Designing a minibinder for an Elusimicrobiota translation elongation factor-like protein

Target, the translation elongation factor-like protein from Elusimicrobiota bacterium: MTAEQQIVGALFLGKVINYFSHLAVAILVLEAPLAVGDTVRIKGHTTDLTQRIDSLQVAHQSVQSASAGEGVGIHVADRVRTGDAVYKV

Starting binder: SLAAKRLMALYIAMGYFLKNEVGVPEERIREVFEKYGIKTMEDVVKAAEELIPPEYFKEVQEIVEEAKENLQ

Computed backbone of the complex, before any changes:
């Protein structure tokens, strides 16, 4: 078993609940931990966006990390859609 | 539930709106939420209607309309 096979199994973080276009913010409820500095891939029918997380918000506060079960906001570099899957890669 | 998750999404978006569009310092956001009576996720719907112009956030208006239907 190689490390790349484990990485290819990419950790599912949740689905986009909302995208707020004027803010460039996507919202999801985490199913696994996420931290500033992690790289995510957001993938859907019209979406395939890979980016590093530079900021993370829980409720109304910027945080450095969030746990499974928490609702989070992330800035996204391009448009995403409700229902797009988010993975930590 | 999905309705609860969408209200949570609106709560998060309100924080971003106040910080990014209004210019409220992050450390003062809680005071603003208290000023507008945002104690629960349901409270955020009324505050969003008052604070966020509907033409800026069509996604917000969808959540507001959903919340009103669920109150019947």

All structures and binding outcomes here are computed predictions, not measurements.

1. True or false: L2S strengthens predicted binding to the target. True, by a large margin. Neither leucine nor serine makes steady target contact at this spot in helix 1, but the pose shifts. Binder Met8 trades target Ile27 for Val29, which binder Lys5 releases; binder Ile12 takes over target Gln57 from Tyr16; and binder Phe17 reaches target Leu23. The benefit therefore seems indirect. This variant becomes the template, the best design so far, on which later variants are built and against which they are judged.

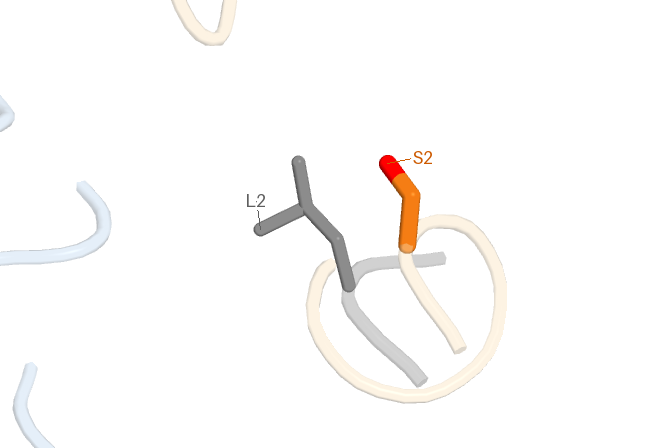
L2S, with no target residue close enough to draw; close-ups show old side chains in gray, new ones in orange and target residues in blue. Dashes in these pictures mark polar contacts in a single prediction; the text goes by what most predictions agree on, which may be fewer bonds.

2. Does Y11E/E21R/I63M improve predicted binding? Yes. In helix 1, Glu11 keeps tyrosine's contacts with target Ala59 and His60, including the hydrogen bond to His60. Arg21 exchanges contact with target Leu23 for a hydrogen bond to the target's His22 backbone. In helix 4, Met63 keeps target Leu23 but loses Phe20. No single replacement can be credited, and all three enter the template.

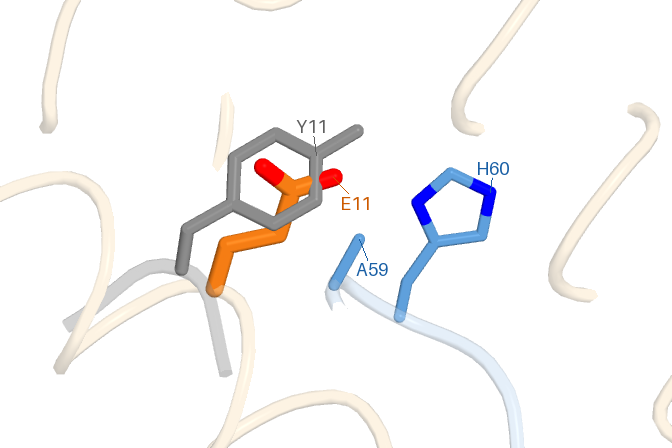
Y11E beside target Ala59 and His60.

3. What's the predicted binding verdict on I12L? Unfavorable: weaker binding. Ile12, in helix 1, nestles among target Ile27, Gln57, Ala59, Gly71 and Val72. Leucine picks up Val58 but loses Gly71. Both side chains are equally large and nonpolar, so shape probably matters, with isoleucine's branch near the backbone fitting this surface better. The template keeps Ile12.

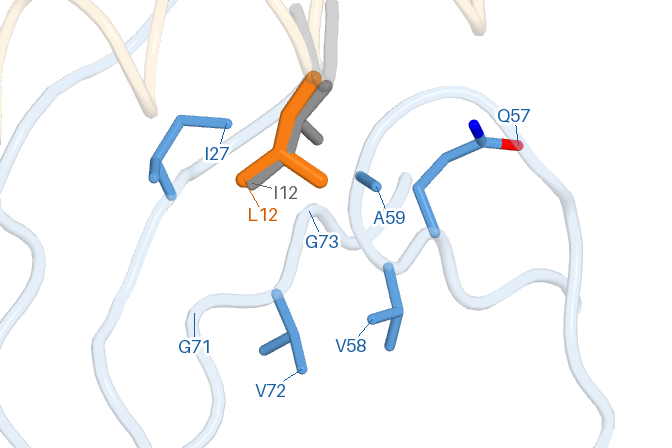
I12L among target Ile27, Gln57, Val58, Ala59, Gly71, Val72 and Gly73.

4. Is F17L/E62K/L71K bad news for predicted binding? Yes, it suffers greatly. In the template, Phe17 rests against target Leu23, Glu62 in helix 4 grazes target His22, and the loop residue Leu71 brushes target Asn18 and Thr82. The variant cannot be placed reliably on the target, so its contacts offer no explanation. It is dropped.

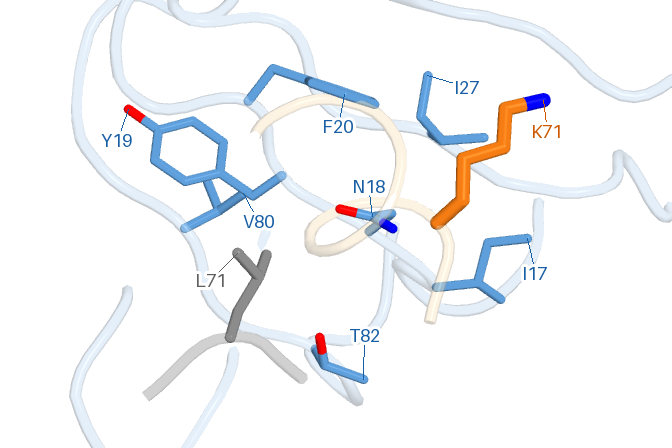
L71K, with the variant laid onto the template's pose, near target Ile17, Asn18, Tyr19, Phe20, Ile27, Val80 and Thr82.

5. True or false: G15V is expected to strengthen binding. False; predicted binding gets weaker. Gly15, in helix 1, only skims target Gln57 and His60. Valine presses against His60, but binder Glu11 and Ile12 both lose target Ala59, and binder Lys5 loses target Ile17. The added bulk may keep the helix from settling closely. Glycine stays.

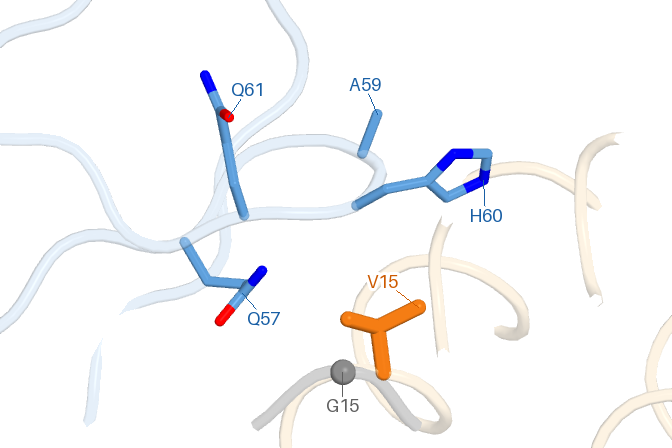
G15V beside target Gln57, Ala59, His60 and Gln61.

6. Does A13M/R30T/L71Y improve modelled binding? No, it makes it far worse. Met13 touches target Phe20 as alanine does, Thr30 in helix 2 hydrogen-bonds to target Gln61 where arginine leans on it, and Tyr71 has no steady partner. Binder Tyr16 gains hydrogen bonds to target Ser55 and the Gly73 backbone but leaves Leu23 and His75. That lost packing may matter, though the responsible replacement is unknown. None is kept.

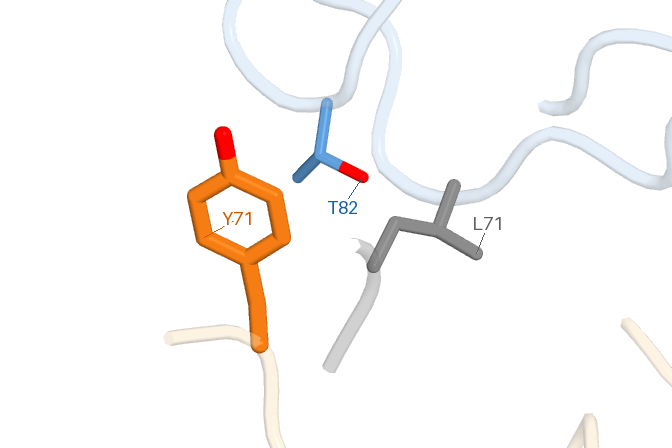
L71Y near target Thr82, with the template laid onto the variant's pose.

7. What's the predicted verdict on G15P/Y16R/R21K? Unfavorable: much weaker binding. Tyr16, in helix 1, spans target Leu23, Val25, Gln57 and His75. Arginine keeps only Val25 of these and hydrogen-bonds to Ser55. Pro15 meets target His60, while Lys21 swaps the bond to the target's His22 backbone for contact with Leu23. Losing the ring and putting proline inside a helix are both plausible costs. The template stands.

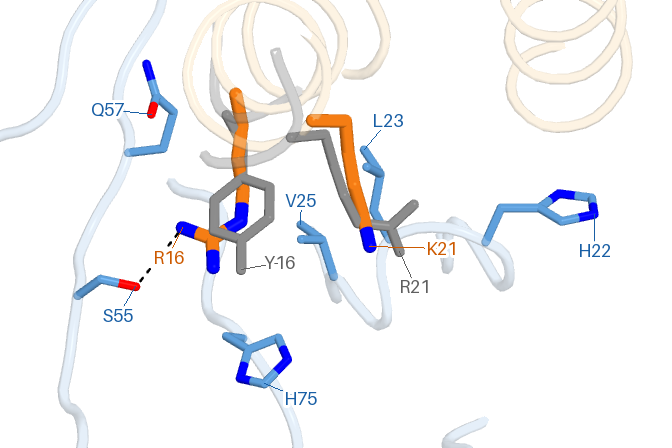
Y16R/R21K with target His22, Leu23, Val25, Ser55, Gln57 and His75.

8. Is E69D bad news for predicted binding? No, it's neutral news. Glu69, in a binder loop, hardly reaches target Asn18, and the shorter aspartate makes no steady contact. Neighboring Asn70 gains a hydrogen bond to the target's Tyr19 backbone, without evident benefit. The position seems peripheral, and Glu69 stays.

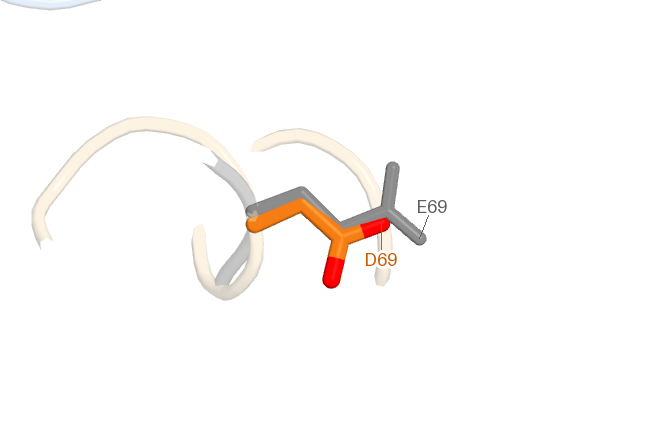
E69D, with no target residue close enough to draw.

9. True or false: Y16L/E26Q/R30Q strengthens computed binding. False; it weakens. Leu16 holds target Val25 and Gln57 but misses Leu23 and His75. In helix 2, Glu26 hydrogen-bonds to both the side chain and backbone of target Ser62; glutamine gives these up, bonding to the His60 backbone instead. Gln30 hydrogen-bonds to target Gln61. Either the smaller footprint at position 16 or the lost Ser62 bonds could be responsible. The variant is set aside.

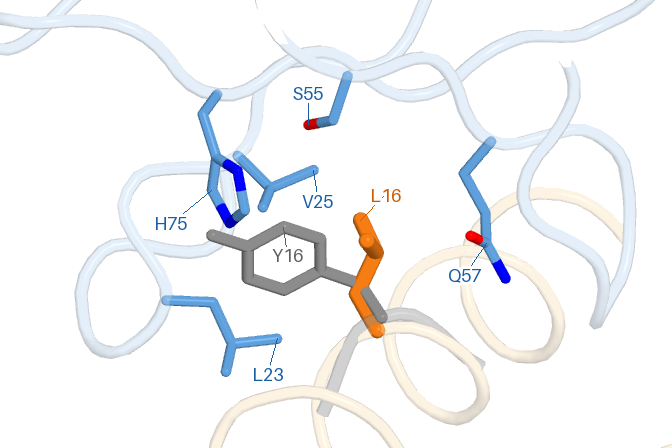
Y16L with target Leu23, Val25, Ser55, Gln57 and His75.

10. Does E11A/F17V/K19Q improve predicted binding? No, it is far worse. Ala11 cannot hydrogen-bond to target His60 and only grazes Ala59, while Val17 still touches target Leu23. Gln19, in helix 1, exchanges lysine's bond to the target's Ser62 side chain for bonds to Gln57 and the backbone of Gln61 and Ser62. Binder Tyr16 also loses target Leu23 and His75. The new polar contacts apparently cannot offset the losses, and nothing carries forward.

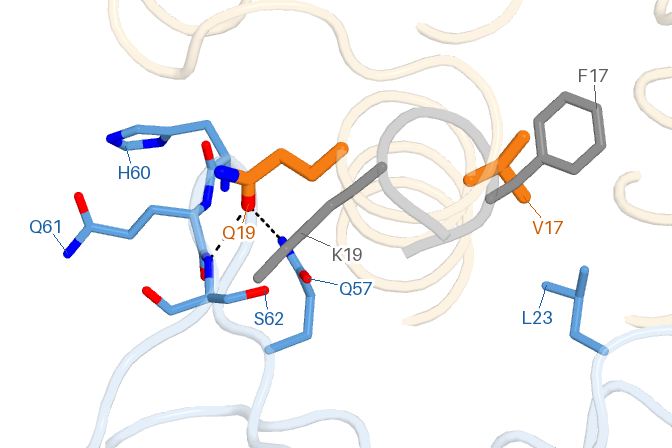
K19Q and F17V with target Leu23, Gln57, His60, Gln61 and Ser62.

11. What's the modelled binding verdict on Y16N/F17I/E66F? Strongly unfavorable. Asn16 touches target Leu23 and hydrogen-bonds to Gln57 but loses Val25 and His75. Ile17 keeps target Leu23. In helix 4, Phe66 lies against target Asn18 and Phe20 but cannot make glutamate's hydrogen bonds to Ser21, and binder Ala67 loses its hold on target Asn18 and Phe20. Disruption at either helix could explain the result. The template is unchanged.

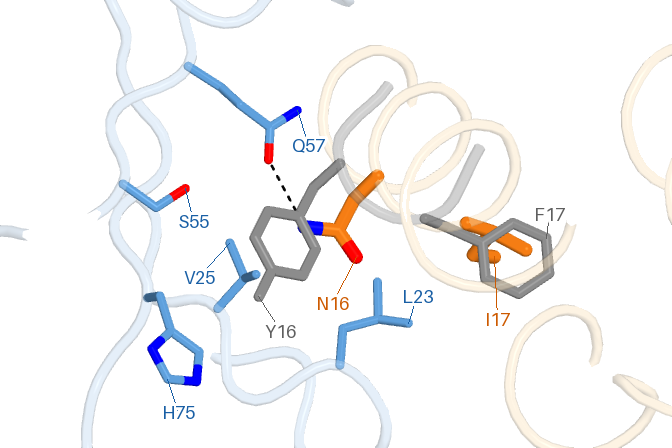
Y16N/F17I with target Leu23, Val25, Ser55, Gln57 and His75.

12. Is K5W/E26K/M63E bad news for predicted binding? Yes, very bad. Trp5 keeps lysine's contact with target Ile17. Lys26 retains a bond to the target's Ser62 backbone but loses those to its side chain and to Gln61, and binder Lys19 loses its Ser62 bond too. Glu63 adds target His22 while putting a charge against the nonpolar Leu23. Either charge change may hurt, though neither is tested alone. All three are discarded.

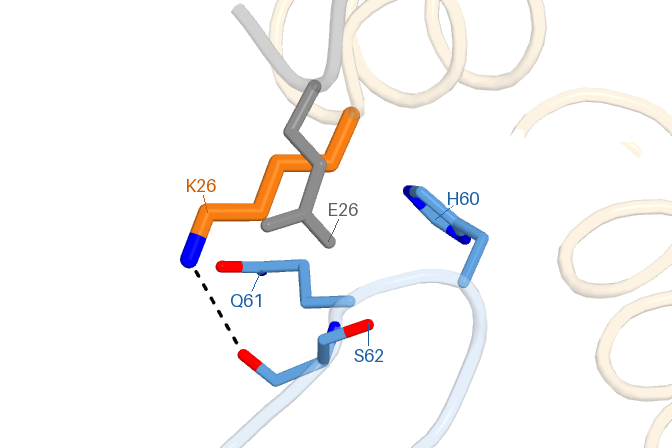
E26K beside target His60, Gln61 and Ser62.

13. True or false: Y16E/R21Q/L71F strengthens predicted binding. False; it gets much weaker. Glu16 still reaches target Val25, Gln57 and His75, even hydrogen-bonding to His75, but loses Leu23. Gln21 trades the bond to the target's His22 backbone for Leu23 contact, and Phe71 just skims target Thr82. A carboxylate may be a poor substitute for a ring on this partly nonpolar patch. The template stays.

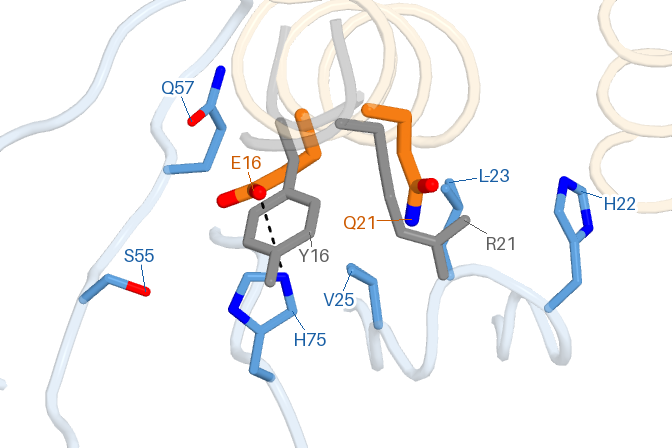
Y16E/R21Q with target His22, Leu23, Val25, Ser55, Gln57 and His75.

14. Does E11H/A13I/R21I improve computed binding? No, it makes it much worse. His11 loses the hydrogen bond to target His60 and scarcely meets it or Ala59. Ile13 reaches beyond target Phe20 to Leu23 and Val25, and Ile21 touches Leu23 instead of bonding to His22. Meanwhile binder Ala9, Ile12 and Tyr16 lose target Phe20, Gln57 and His75, respectively, which may reflect crowding at position 13. The variant is not kept.

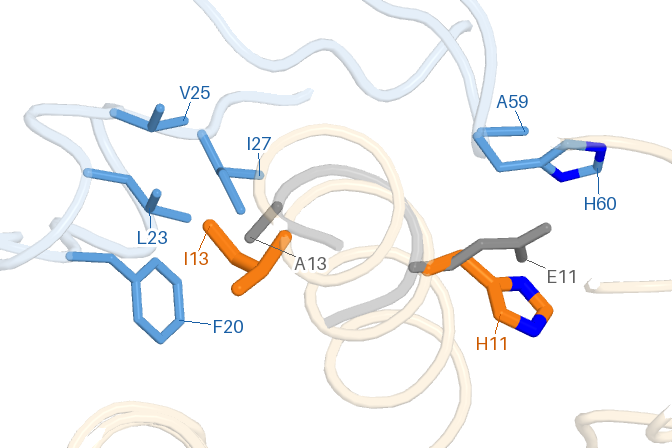
A13I and E11H with target Phe20, Leu23, Val25, Ile27, Ala59 and His60.

15. What's the predicted verdict on Y16W? Indifferent: no real change in binding. Tryptophan covers target Leu23, Val25, Gln57 and His75 just as tyrosine does, and adds a hydrogen bond to Ser55. A broad aromatic face seems to be what counts, since every variant with a nonaromatic residue here fares worse, albeit alongside other replacements. Tyr16 remains.

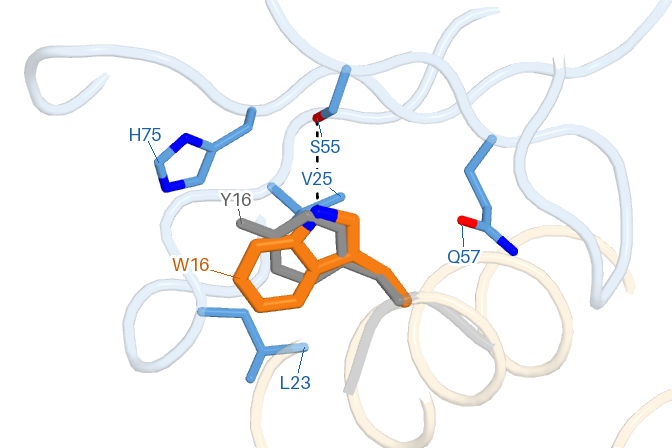
Y16W with target Leu23, Val25, Ser55, Gln57 and His75.

16. Is R21I bad news for modelled binding? No, it is about the same. Isoleucine gives up arginine's hydrogen bond to the target's His22 backbone and only brushes Leu23. That bond appears dispensable, which points to E11H, A13I or the combination as the trouble in variant 14. The template keeps Arg21.

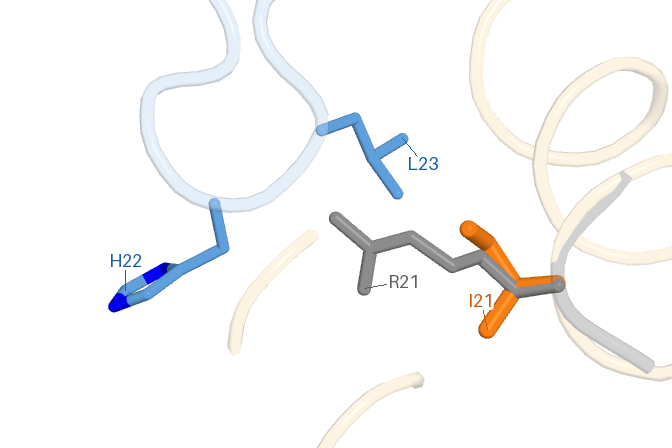
R21I beside target His22 and Leu23.

17. True or false: F33L is predicted to strengthen binding. False; predicted binding weakens. Leucine in helix 2 still meets target His60, but binder Glu11 no longer nestles against that histidine, and binder Tyr16 loses target His75. The larger, flat phenylalanine may brace His60 and the surrounding binder side chains better. Phe33 stays.

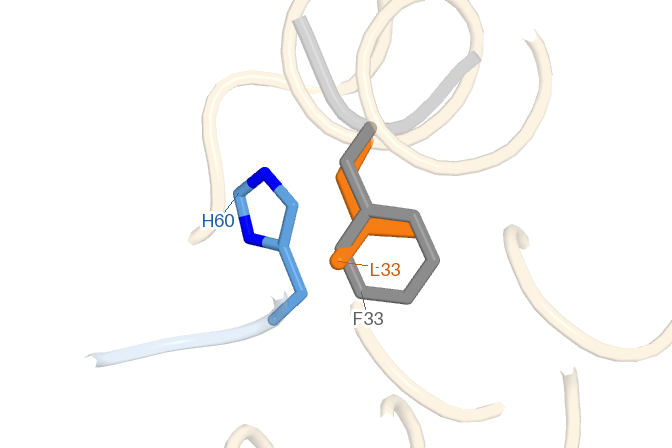
F33L beside target His60.

18. Does R21M improve predicted binding? No, it's roughly neutral. Methionine lies against target Leu23 instead of hydrogen-bonding to the His22 backbone. Together with R21I, this suggests that position 21 needs neither the positive charge nor the bond. Arg21 is retained.

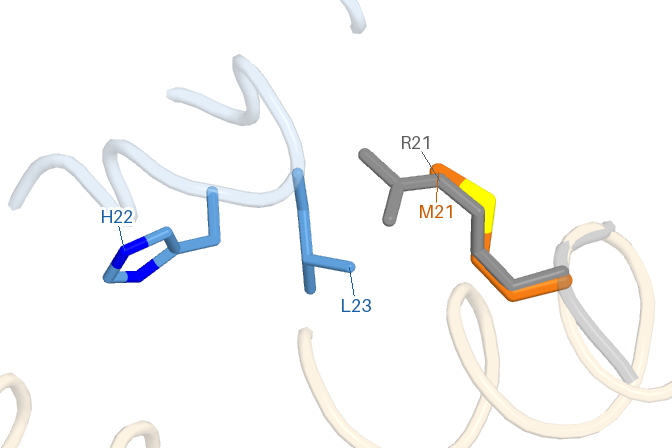
R21M beside target His22 and Leu23.

19. What's the computed binding verdict on E26Y? Unfavorable: weaker binding. Tyrosine spreads across target Gln57, His60, Gln61 and Ser62, keeping the Ser62 hydrogen bonds and adding one to Gln57. However, the backbone bond to target Gln61 goes, binder Lys19 loses its bond to target Ser62, and binder Arg30 leaves Gln61. The ring may crowd a polar network that glutamate suits better. Glu26 stays.

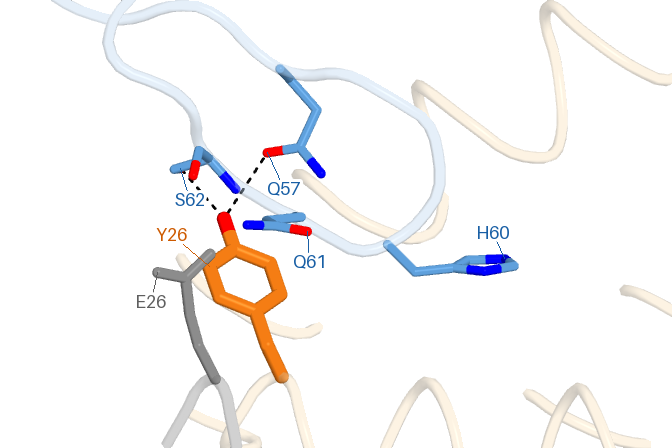
E26Y with target Gln57, His60, Gln61 and Ser62.

The best design overall is variant 2, which carries L2S/Y11E/E21R/I63M. Its modelled interface is confident, and it is predicted to bind far better than the starting binder.

Final binder: SSAAKRLMALEIAMGYFLKNRVGVPEERIREVFEKYGIKTMEDVVKAAEELIPPEYFKEVQEMVEEAKENLQ

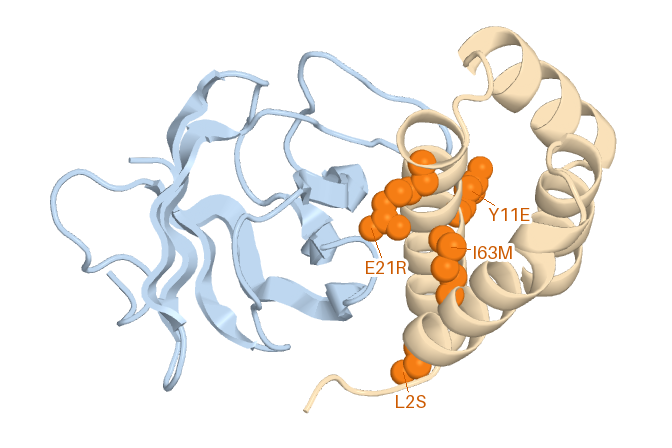
The whole final complex, with the target in pale blue, the binder in pale orange and side chains that differ from the start as orange spheres.

What does this target want from a binder? The predictions favor a closely seated helix 1 across the target's strands. Binder position 12 does better with isoleucine than leucine against target Ile27, Ala59, Gly71 and Val72. Position 16 favors tyrosine or tryptophan over target Leu23, Val25, Gln57 and His75. Glycine is preferred at 15 and, less certainly, alanine at 13. Away from the interface, serine beats leucine at position 2.

At the target's loops, the predictions favor Phe33 against His60 and Glu26 at Gln61 and Ser62. The best design also hydrogen-bonds through binder Glu11 to target His60, Lys19 to Ser62 and Glu66 to Ser21, and rests Phe17 and Met63 on target Leu23, though none of these is tested alone. Position 21 tolerates arginine, isoleucine or methionine, and position 69 either acidic residue.

The predictions argue against added bulk at 15 or 26, a smaller side chain at 33 and, probably, a nonaromatic residue at 16. They also caution against extra contacts that come at the cost of those the neighboring residues already make.